Side-chain replacements in a minibinder against a ribonuclease P protein

A histidine stands on a β-strand of the Desulfobotulus ribonuclease P protein component, with hydrophobic side chains nearby and many lysines and arginines in the surrounding site. This protein is the target of a 65-residue minibinder. All structures and outcomes described here come from computational prediction, and none has been measured.

Target sequence: MQGFFTKGDRLRKRGAFVKLSKTGTKVHSRYFLALFSGNAFSRPRVGITASRKVGNAVKRNRIKRLVREYFRTCGKMQVTGCLDIHVIAKREVVDQTSDRIFSSLQDLFEKIERRSGDLSA

Starting binder sequence: QREVSERELRSFAPIAARALEVIVEEFGENPEDFDIEFGPDDGGSVVTFTGPEFVAFLRELLAEQ

Predicted starting complex, target first:
């Protein structure tokens, strides 16, 4: 709670975030990268990250909104496991139409399901 | 609208932290230049961090260990 971890202590522990991070499976589509791993919840969950290099705040918010909408309406039904999924927008997504973005997300979620399903076959 | 609980937010931190590492590794980008967003599964309000806010959040979690 208090700061007995100093700034210097954190720098000497270069893997400090490793204790928080998970090893996840990576999948790629044309405009997105996703990391996924199993969760302790009863449903899939999504997080979304977009770089300032993807565009200004309006463009980044549009991309995040489209990913949320795809997940809510299609993506969560494409996966059978209870997975935490983190979607990272690639720079190439800038100025793409909603149709192309959704096609890339469909590909992404098909790969997530395939990779998670390979372990059960 | 339902607020994201601190417990729910903390449970998302590990994969989000891995995402920041991957951003550096695969894209050579600064994690502080990214926005991070979590949404509830029922369509409620989303939680958004700027990159600096999320890095600060992760540092707070590490300080609790």
């Amino acid at each position: 709670m208090q700061g007995f971890f100093t700034k210097g202590d954190r720098l000497r522990k270069r893997g400090a975030f490793v204790k928080l991070s998970k090893t996840g499976t990576k999948v790629h589509s044309r405009y997105f990268l996703a990391l996924f791993s199993g969760n302790a919840f009863s449903r899939p969950r999504v997080g979304i990250t977009a770089s300032r290099k993807v565009g200004n705040a309006v463009k980044r918010n549009r991309i995040k909104r489209l990913v949320r909408e795809y997940f809510r309406t299609c993506g969560k039904m494409q996966v059978t496991g209870c997975l935490d999924i983190h979607v990272i927008a690639k720079r190439e997504v800038v100025d793409q139409t909603s149709d192309r973005i959704f096609s890339s997300l469909q590909d992404l979620f098909e790969k997530i399901e395939r990779r998670s399903g390979d372990l059960s076959a | 609208q339902r607020e994201v609980s601190e417990r729910e937010l903390r449970s998302f931190a590990p994969i989000a932290a891995r995402a920041l590492e991957v951003i550096v590794e695969e894209f050579g980008e600064n994690p502080e230049d990214f926005d991070i967003e979590f949404g509830p599964d029922d369509g409620g309000s989303v939680v958004t961090f700027t990159g600096p806010e999320f890095v600060a959040f992760l540092r707070e979690l590490l300080a609790e260990q």

The binder's first helix lies across that histidine, target His86, and nearby Leu35 and Ile88 of the target. Its first strand pairs with the target backbone at Ile48 and Ala50, and its second helix meets target Phe17 and Leu20. Each design is made from, and compared with, the best so far, called the current lead. Residues belong to the binder unless assigned to the target.

1. The first design changes serine 11 to tyrosine, glutamate 26 to glutamine, glutamate 29 to aspartate and threonine 48 to phenylalanine. The predicted verdict is a greatly impaired binder. In the current lead, Ser11 and Glu29 hydrogen-bond to target Arg45 and Ser51, and Glu26 forms a salt bridge with target Lys26. The variant cannot be placed reliably, so disruption of these polar contacts is only a possible cause.

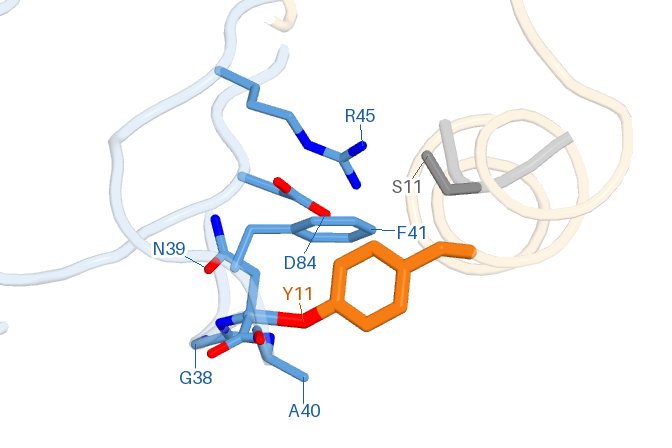
Serine 11 to tyrosine near target Phe41, Arg45 and Asp84, with the old side chain gray, the new one orange and target residues blue. Each close-up shows one of several predicted models, with close polar atoms joined by dashes; the text goes by what most predictions agree on, which may be fewer bonds.

2. Changing alanine 16 to serine and glutamate 37 to serine leaves predicted affinity about as it is. Ser16 gains a hydrogen bond to target His86. Ser37 keeps the backbone pairing with target Ile48 but trades a salt bridge to target Arg68 for a hydrogen bond to target Lys64. Gains and losses may cancel, and neither replacement is kept.

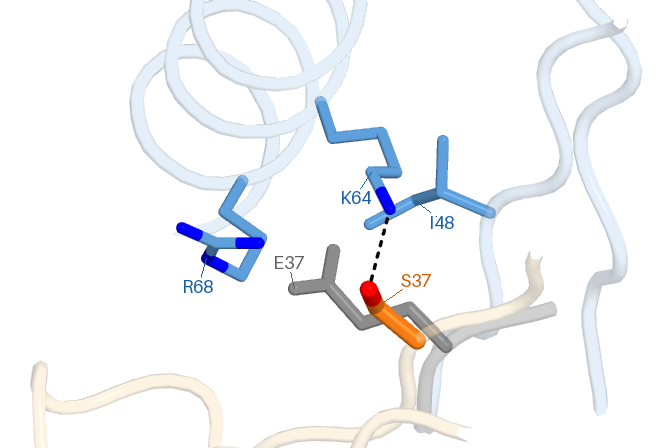
Glutamate 37 to serine, with target Ile48, Lys64 and Arg68.

3. The binder bearing alanine 17 to serine and glycine 43 to tyrosine is modelled to engage the target about as tightly as the current lead does. The pose shifts, moving residue 17 from target Ser21 to target Leu20. Tyr43 finds no lasting partner, so its ring appears to add little. The current lead stands.

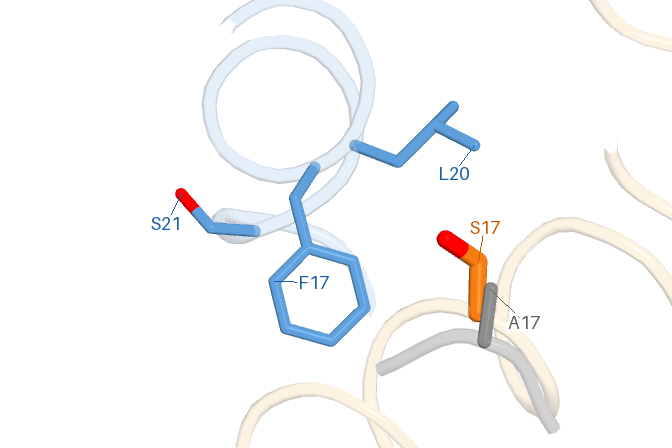
Alanine 17 to serine, with target Phe17, Leu20 and Ser21.

4. Changing isoleucine 15 to valine and phenylalanine 34 to tyrosine leaves the predicted hold on the target looser. In the current lead, Ile15 rests against target Leu35, Phe36 and Asp84, and Phe34 against target Thr49 and Ser51. Valine, one carbon smaller, may fill its space less well, but there is no dependable pose to confirm this.

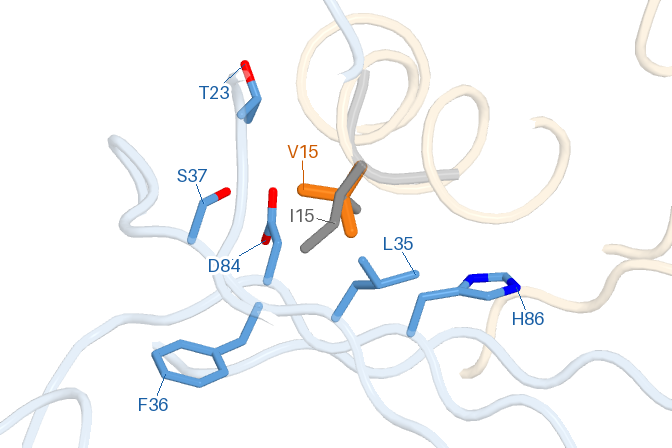
Isoleucine 15 to valine, with target Leu35, Phe36 and Asp84.

5. The computed effect of proline 14 to asparagine with arginine 59 to phenylalanine is reduced target engagement. Pro14 lies against target Leu20 and Lys22 and shares a backbone hydrogen bond with the latter, whereas Arg59 has no stable target contact. Losing the rigid proline ring is a plausible cause, although the variant's placement is uncertain.

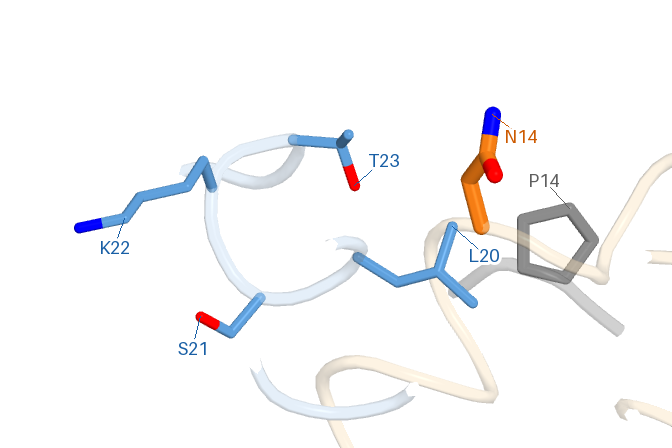
Proline 14 to asparagine, with target Leu20, Ser21, Lys22 and Thr23.

6. For alanine 16 to serine with isoleucine 36 to leucine, the predicted verdict is a greatly improved binder. Ser16 hydrogen-bonds to target His86, which alanine only grazes, and Leu36 settles against target Thr49. Phe12 also extends its packing to target Ile85 and His86. Since Ser16 brings no net gain in design 2, the benefit may depend on the combination. This design becomes the current lead.

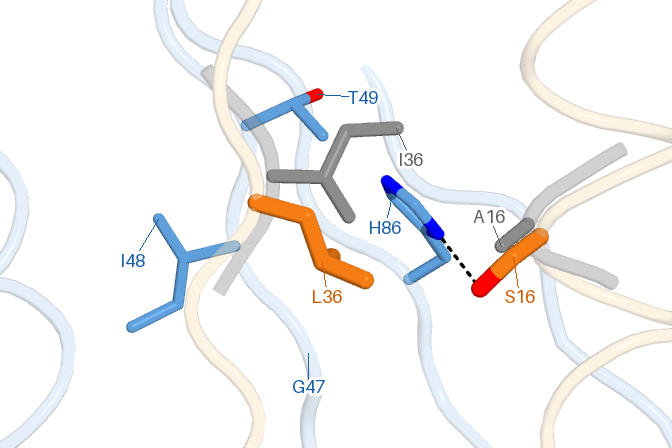
Isoleucine 36 to leucine and alanine 16 to serine, with target Gly47, Ile48, Thr49 and His86.

7. Changing leucine 20 to phenylalanine and glutamate 37 to leucine weakens predicted affinity. Phe20 reaches target Phe17, while Leu37 keeps the strand pairing but loses the salt bridge to target Arg68. A hydrophobic side chain may be poorly suited to this basic patch, though the two replacements are not separated.

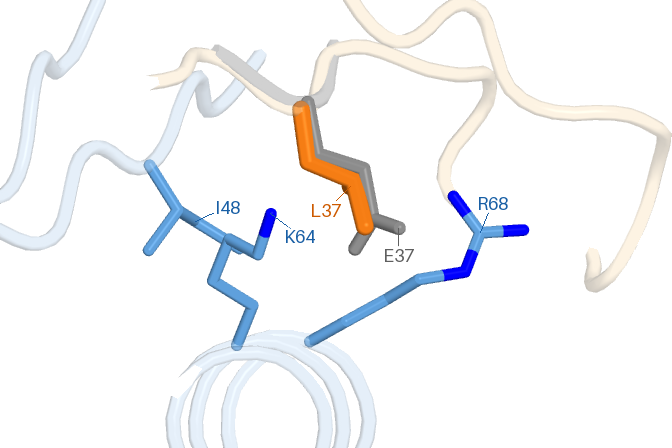
Glutamate 37 to leucine, with target Ile48, Lys64 and Arg68.

8. The binder bearing isoleucine 15 to valine and glutamate 37 to aspartate is expected to engage the target less tightly than the current lead does. The contacts do not explain this: Val15 keeps its neighbours and adds target Asp84, and Asp37 forms salt bridges with both target Lys64 and Arg68. Suspicion falls on valine because design 4 shares it.

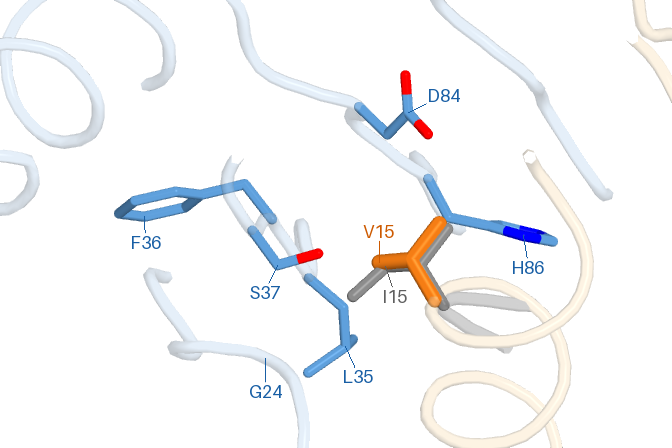
Isoleucine 15 to valine, with target Leu35, Phe36, Asp84 and His86.

9. Together, arginine 2 to glutamate, phenylalanine 12 to tyrosine, phenylalanine 34 to histidine and leucine 36 to histidine leave the modelled hold far looser. Tyr12 hydrogen-bonds to target His86 and the backbone of target Gly47 and Ile85, and His36 to target Thr49. His34 keeps the old packing, and Glu2 removes a like-charge approach to target Arg43. However, the binder shifts and Ser16 loses its bond to target His86. The new hydrogen bonds may not repay the cost of burying polar groups.

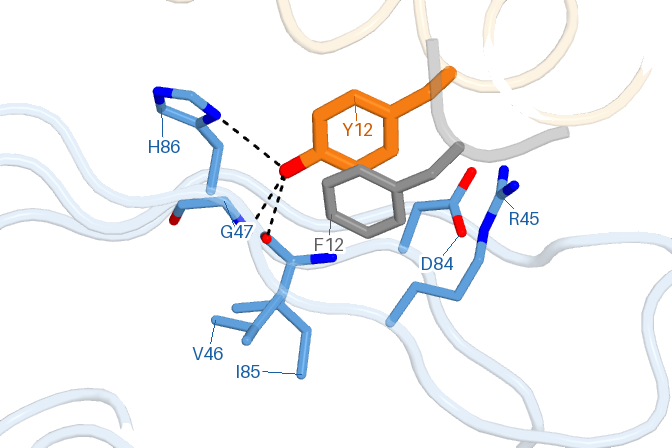
Phenylalanine 12 to tyrosine, with target Gly47, Asp84, Ile85 and His86.

10. The predicted effect of phenylalanine 34 to tyrosine with glycine 39 to phenylalanine is improved target engagement. Tyr34 retains target Thr49, Ala50 and Ser51 as neighbours and adds target Ile88. Phe39 preserves the backbone bond to target Val46 and lays a ring against target Val46, Ile48 and Arg68, where glycine offers no side chain. The added packing probably accounts for the gain, and both replacements are carried forward.

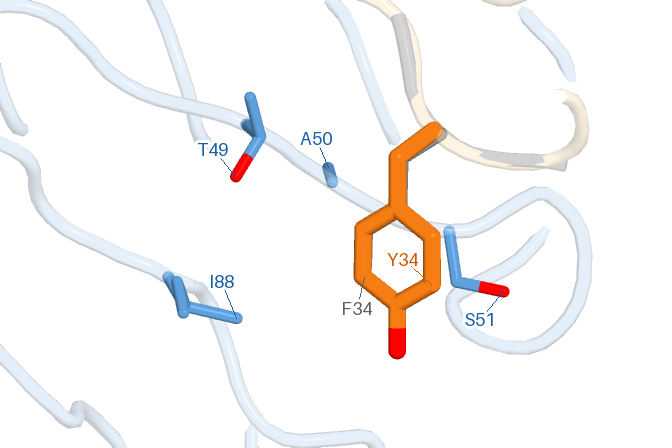
Phenylalanine 34 to tyrosine, with target Thr49, Ala50, Ser51 and Ile88.

11. This design changes glutamate 37 to serine, glycine 44 to aspartate, phenylalanine 54 to tryptophan and leucine 62 to alanine. The computed verdict is an improved binder. Asp44 forms a salt bridge with target Arg72, and the backbones of residues 43 and 44 hydrogen-bond to target Arg68. Ser37 keeps the existing contacts, Trp54 has no steady target partner, and Ala62 gives up packing against target Lys19. Anchoring of the loop is the likeliest explanation, and all four replacements enter the current lead.

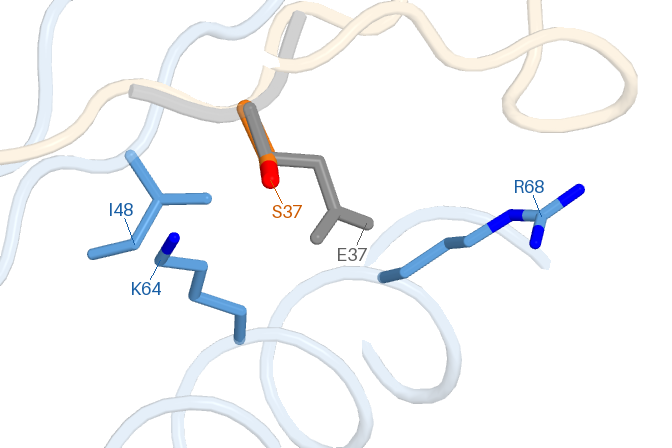
Glutamate 37 to serine, with target Ile48, Lys64 and Arg68.

12. Changing phenylalanine 12 to asparagine, serine 16 to proline, aspartate 35 to histidine and glutamate 53 to tyrosine sharply weakens predicted affinity. No trustworthy pose emerges. The replacements remove the ring and hydroxyl that meet target His86, along with the carboxylate that pairs with target Arg60 and Lys64, and proline may also distort the helix. Glu53 has no stable target contact to lose.

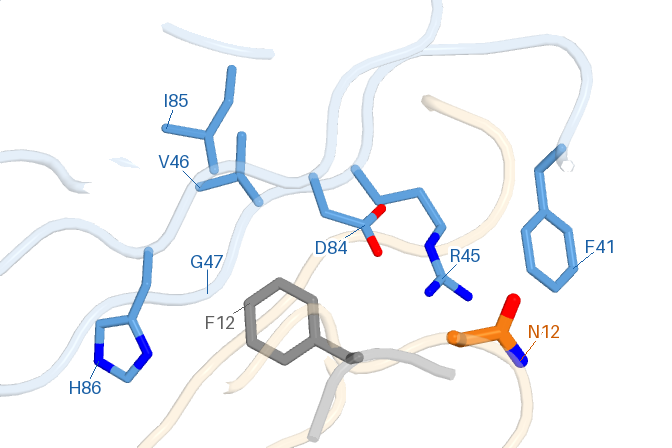
Phenylalanine 12 to asparagine, laid onto the earlier pose, with target Gly47, Asp84, Ile85 and His86.

13. The binder bearing phenylalanine 12 to isoleucine, glutamate 32 to isoleucine, serine 37 to asparagine and leucine 58 to proline is predicted to engage far less tightly than the current lead does. In a shifted pose, Ile12 only brushes the target, and Pro58 loses leucine's contacts with target Phe17 and Leu20. New hydrogen bonds, between Asn37 and target Lys64 and between the Ile32 backbone and target Arg52, apparently cannot offset the lost packing.

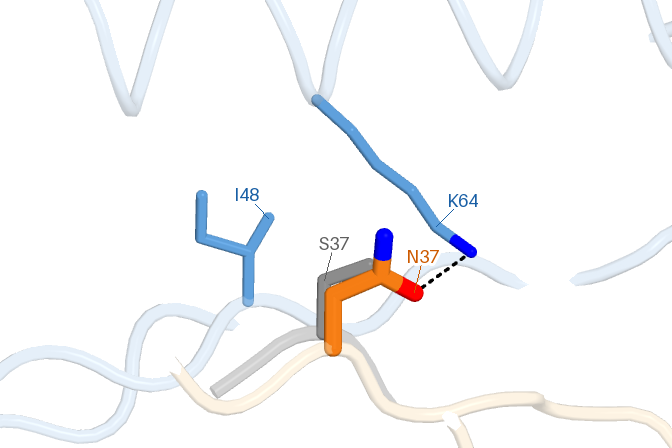
Serine 37 to asparagine, with target Ile48 and Lys64.

14. Changing isoleucine 15 to tyrosine and valine 55 to phenylalanine leaves the computed hold much looser. Tyr15 abandons target Leu35 and Phe36 for target Ser37 and the backbone of target Gly38, while Phe12 loses target Gly47 and Ile85. Phe55 lacks valine's contact with target Phe17. Either ring may be too bulky for its position.

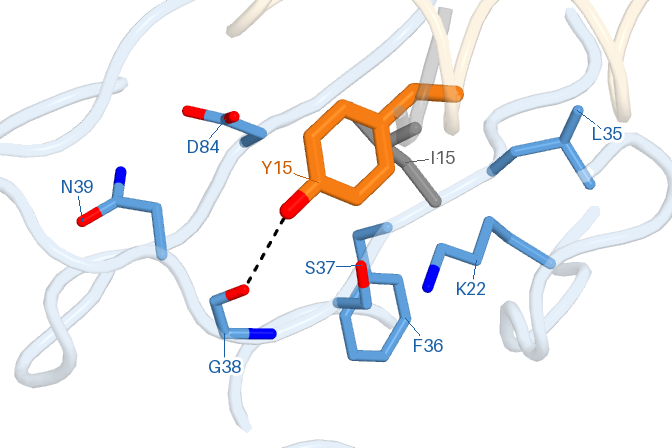
Isoleucine 15 to tyrosine, with target Leu35, Phe36, Ser37, Gly38 and Asp84.

15. The modelled effect of serine 11 to tyrosine, alanine 17 to aspartate, phenylalanine 38 to glutamine and arginine 59 to serine is greatly reduced engagement. With the variant's pose unresolved, only the old contacts offer clues. Ser11 hydrogen-bonds to target Arg45, Phe38 leans on the same arginine, and Arg59 scarcely meets the target. Ala17 sits against target Phe17 and Leu20, where a charge is probably unwelcome.

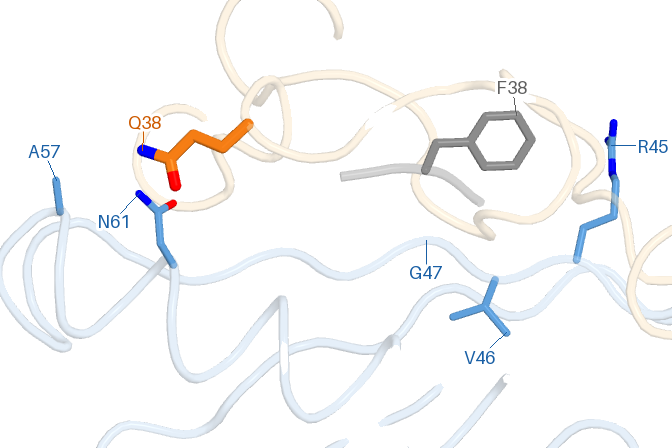
Phenylalanine 38 to glutamine, laid onto the earlier pose, with target Arg45, Val46 and Gly47.

16. For isoleucine 15 to histidine with threonine 48 to tyrosine, the predicted verdict is a severely impaired binder. His15 hydrogen-bonds to target Ser37 but leaves target Leu35, and neighbouring Pro14 loses its packing and backbone bond with target Lys22. Residue 48 remains at the margin, so the polar ring at position 15 is the likelier cause.

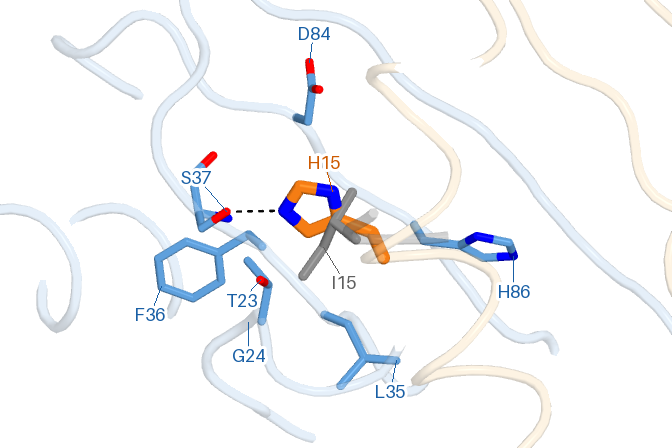
Isoleucine 15 to histidine, with target Thr23, Leu35, Phe36, Ser37 and Asp84.

17. Changing glutamate 26 to alanine and leucine 36 to isoleucine leaves predicted affinity essentially unchanged. Ala26 forfeits the salt bridge with target Lys26, and Ile36 keeps target Thr49 while losing target Gly47. The bridge thus seems dispensable, and leucine, despite its presence in design 6, does not appear essential here. The current lead is retained.

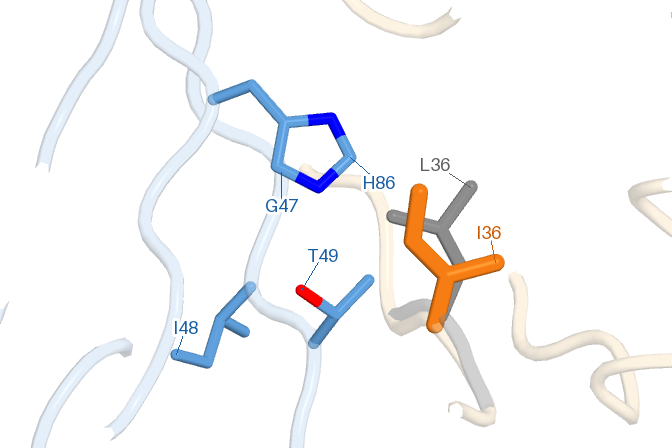
Leucine 36 to isoleucine, with target Gly47, Ile48, Thr49 and His86.

18. The binder bearing phenylalanine 12 to tryptophan and phenylalanine 57 to histidine is expected to engage less tightly than the current lead does. Phe12 fits against target Gly47, Asp84, Ile85 and His86, whereas Trp12 merely skims target Arg45, suggesting that the larger ring is not accommodated. Residue 57 has no steady target contact in either form, though an effect on the binder's fold remains possible.

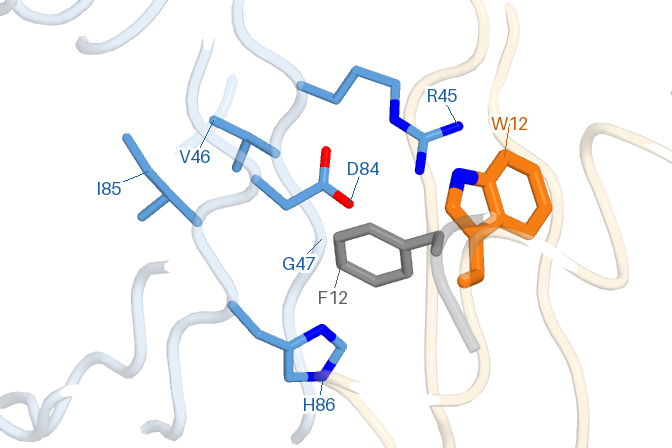
Phenylalanine 12 to tryptophan, with target Arg45, Gly47, Asp84, Ile85 and His86.

The best design overall is design 11, which accumulates Ser16, Tyr34, Leu36, Ser37, Phe39, Asp44, Trp54 and Ala62. It is predicted to bind far better than the starting binder, and its interface is modelled with confidence.

Final binder sequence: QREVSERELRSFAPISARALEVIVEEFGENPEDYDLSFFPDDGDSVVTFTGPEWVAFLRELAAEQ

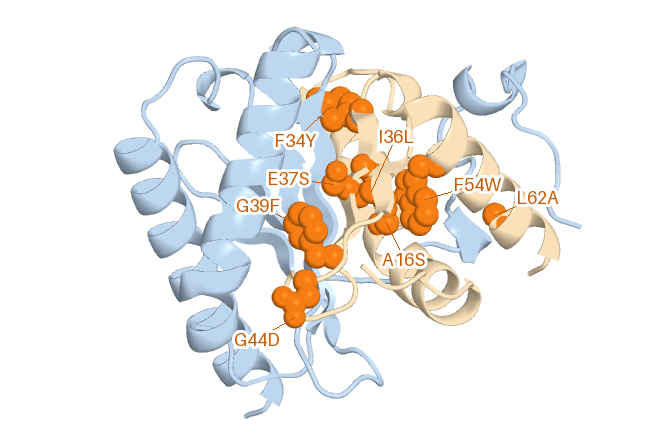
The final complex, with the target pale blue, the binder pale orange and side chains that differ from the start as orange spheres.

Because every design carries several replacements, the preferences of single positions remain inferences. On the first helix, the predictions favor phenylalanine at position 12 against target Gly47, Ile85 and His86, and isoleucine at 15 against target Leu35 and Phe36. Every design altering either fares worse, whether the new side chain is smaller, larger or more polar. Around them, the favored arrangement keeps Ser11 and Pro14, a small uncharged residue at 17, and a serine at 16 that bonds to target His86.

Along the first strand, the predictions favor backbone pairing with target Val46, Ile48 and Ala50, supported by the aromatic pair Tyr34 and Phe39 and a branched aliphatic residue at 36. Acidic side chains suit position 35, facing target Arg60 and Lys64, and loop position 44, facing target Arg72, whereas serine suffices at 37 and the charge at 26 appears optional. On the second helix, Val55 and Leu58 cover the hydrophobic patch formed by target Phe17 and Leu20.

The predictions disfavor designs that introduce prolines into the helices, put tyrosine at position 11, or exchange well-fitted hydrophobic side chains for polar ones, even when the exchange creates new hydrogen bonds.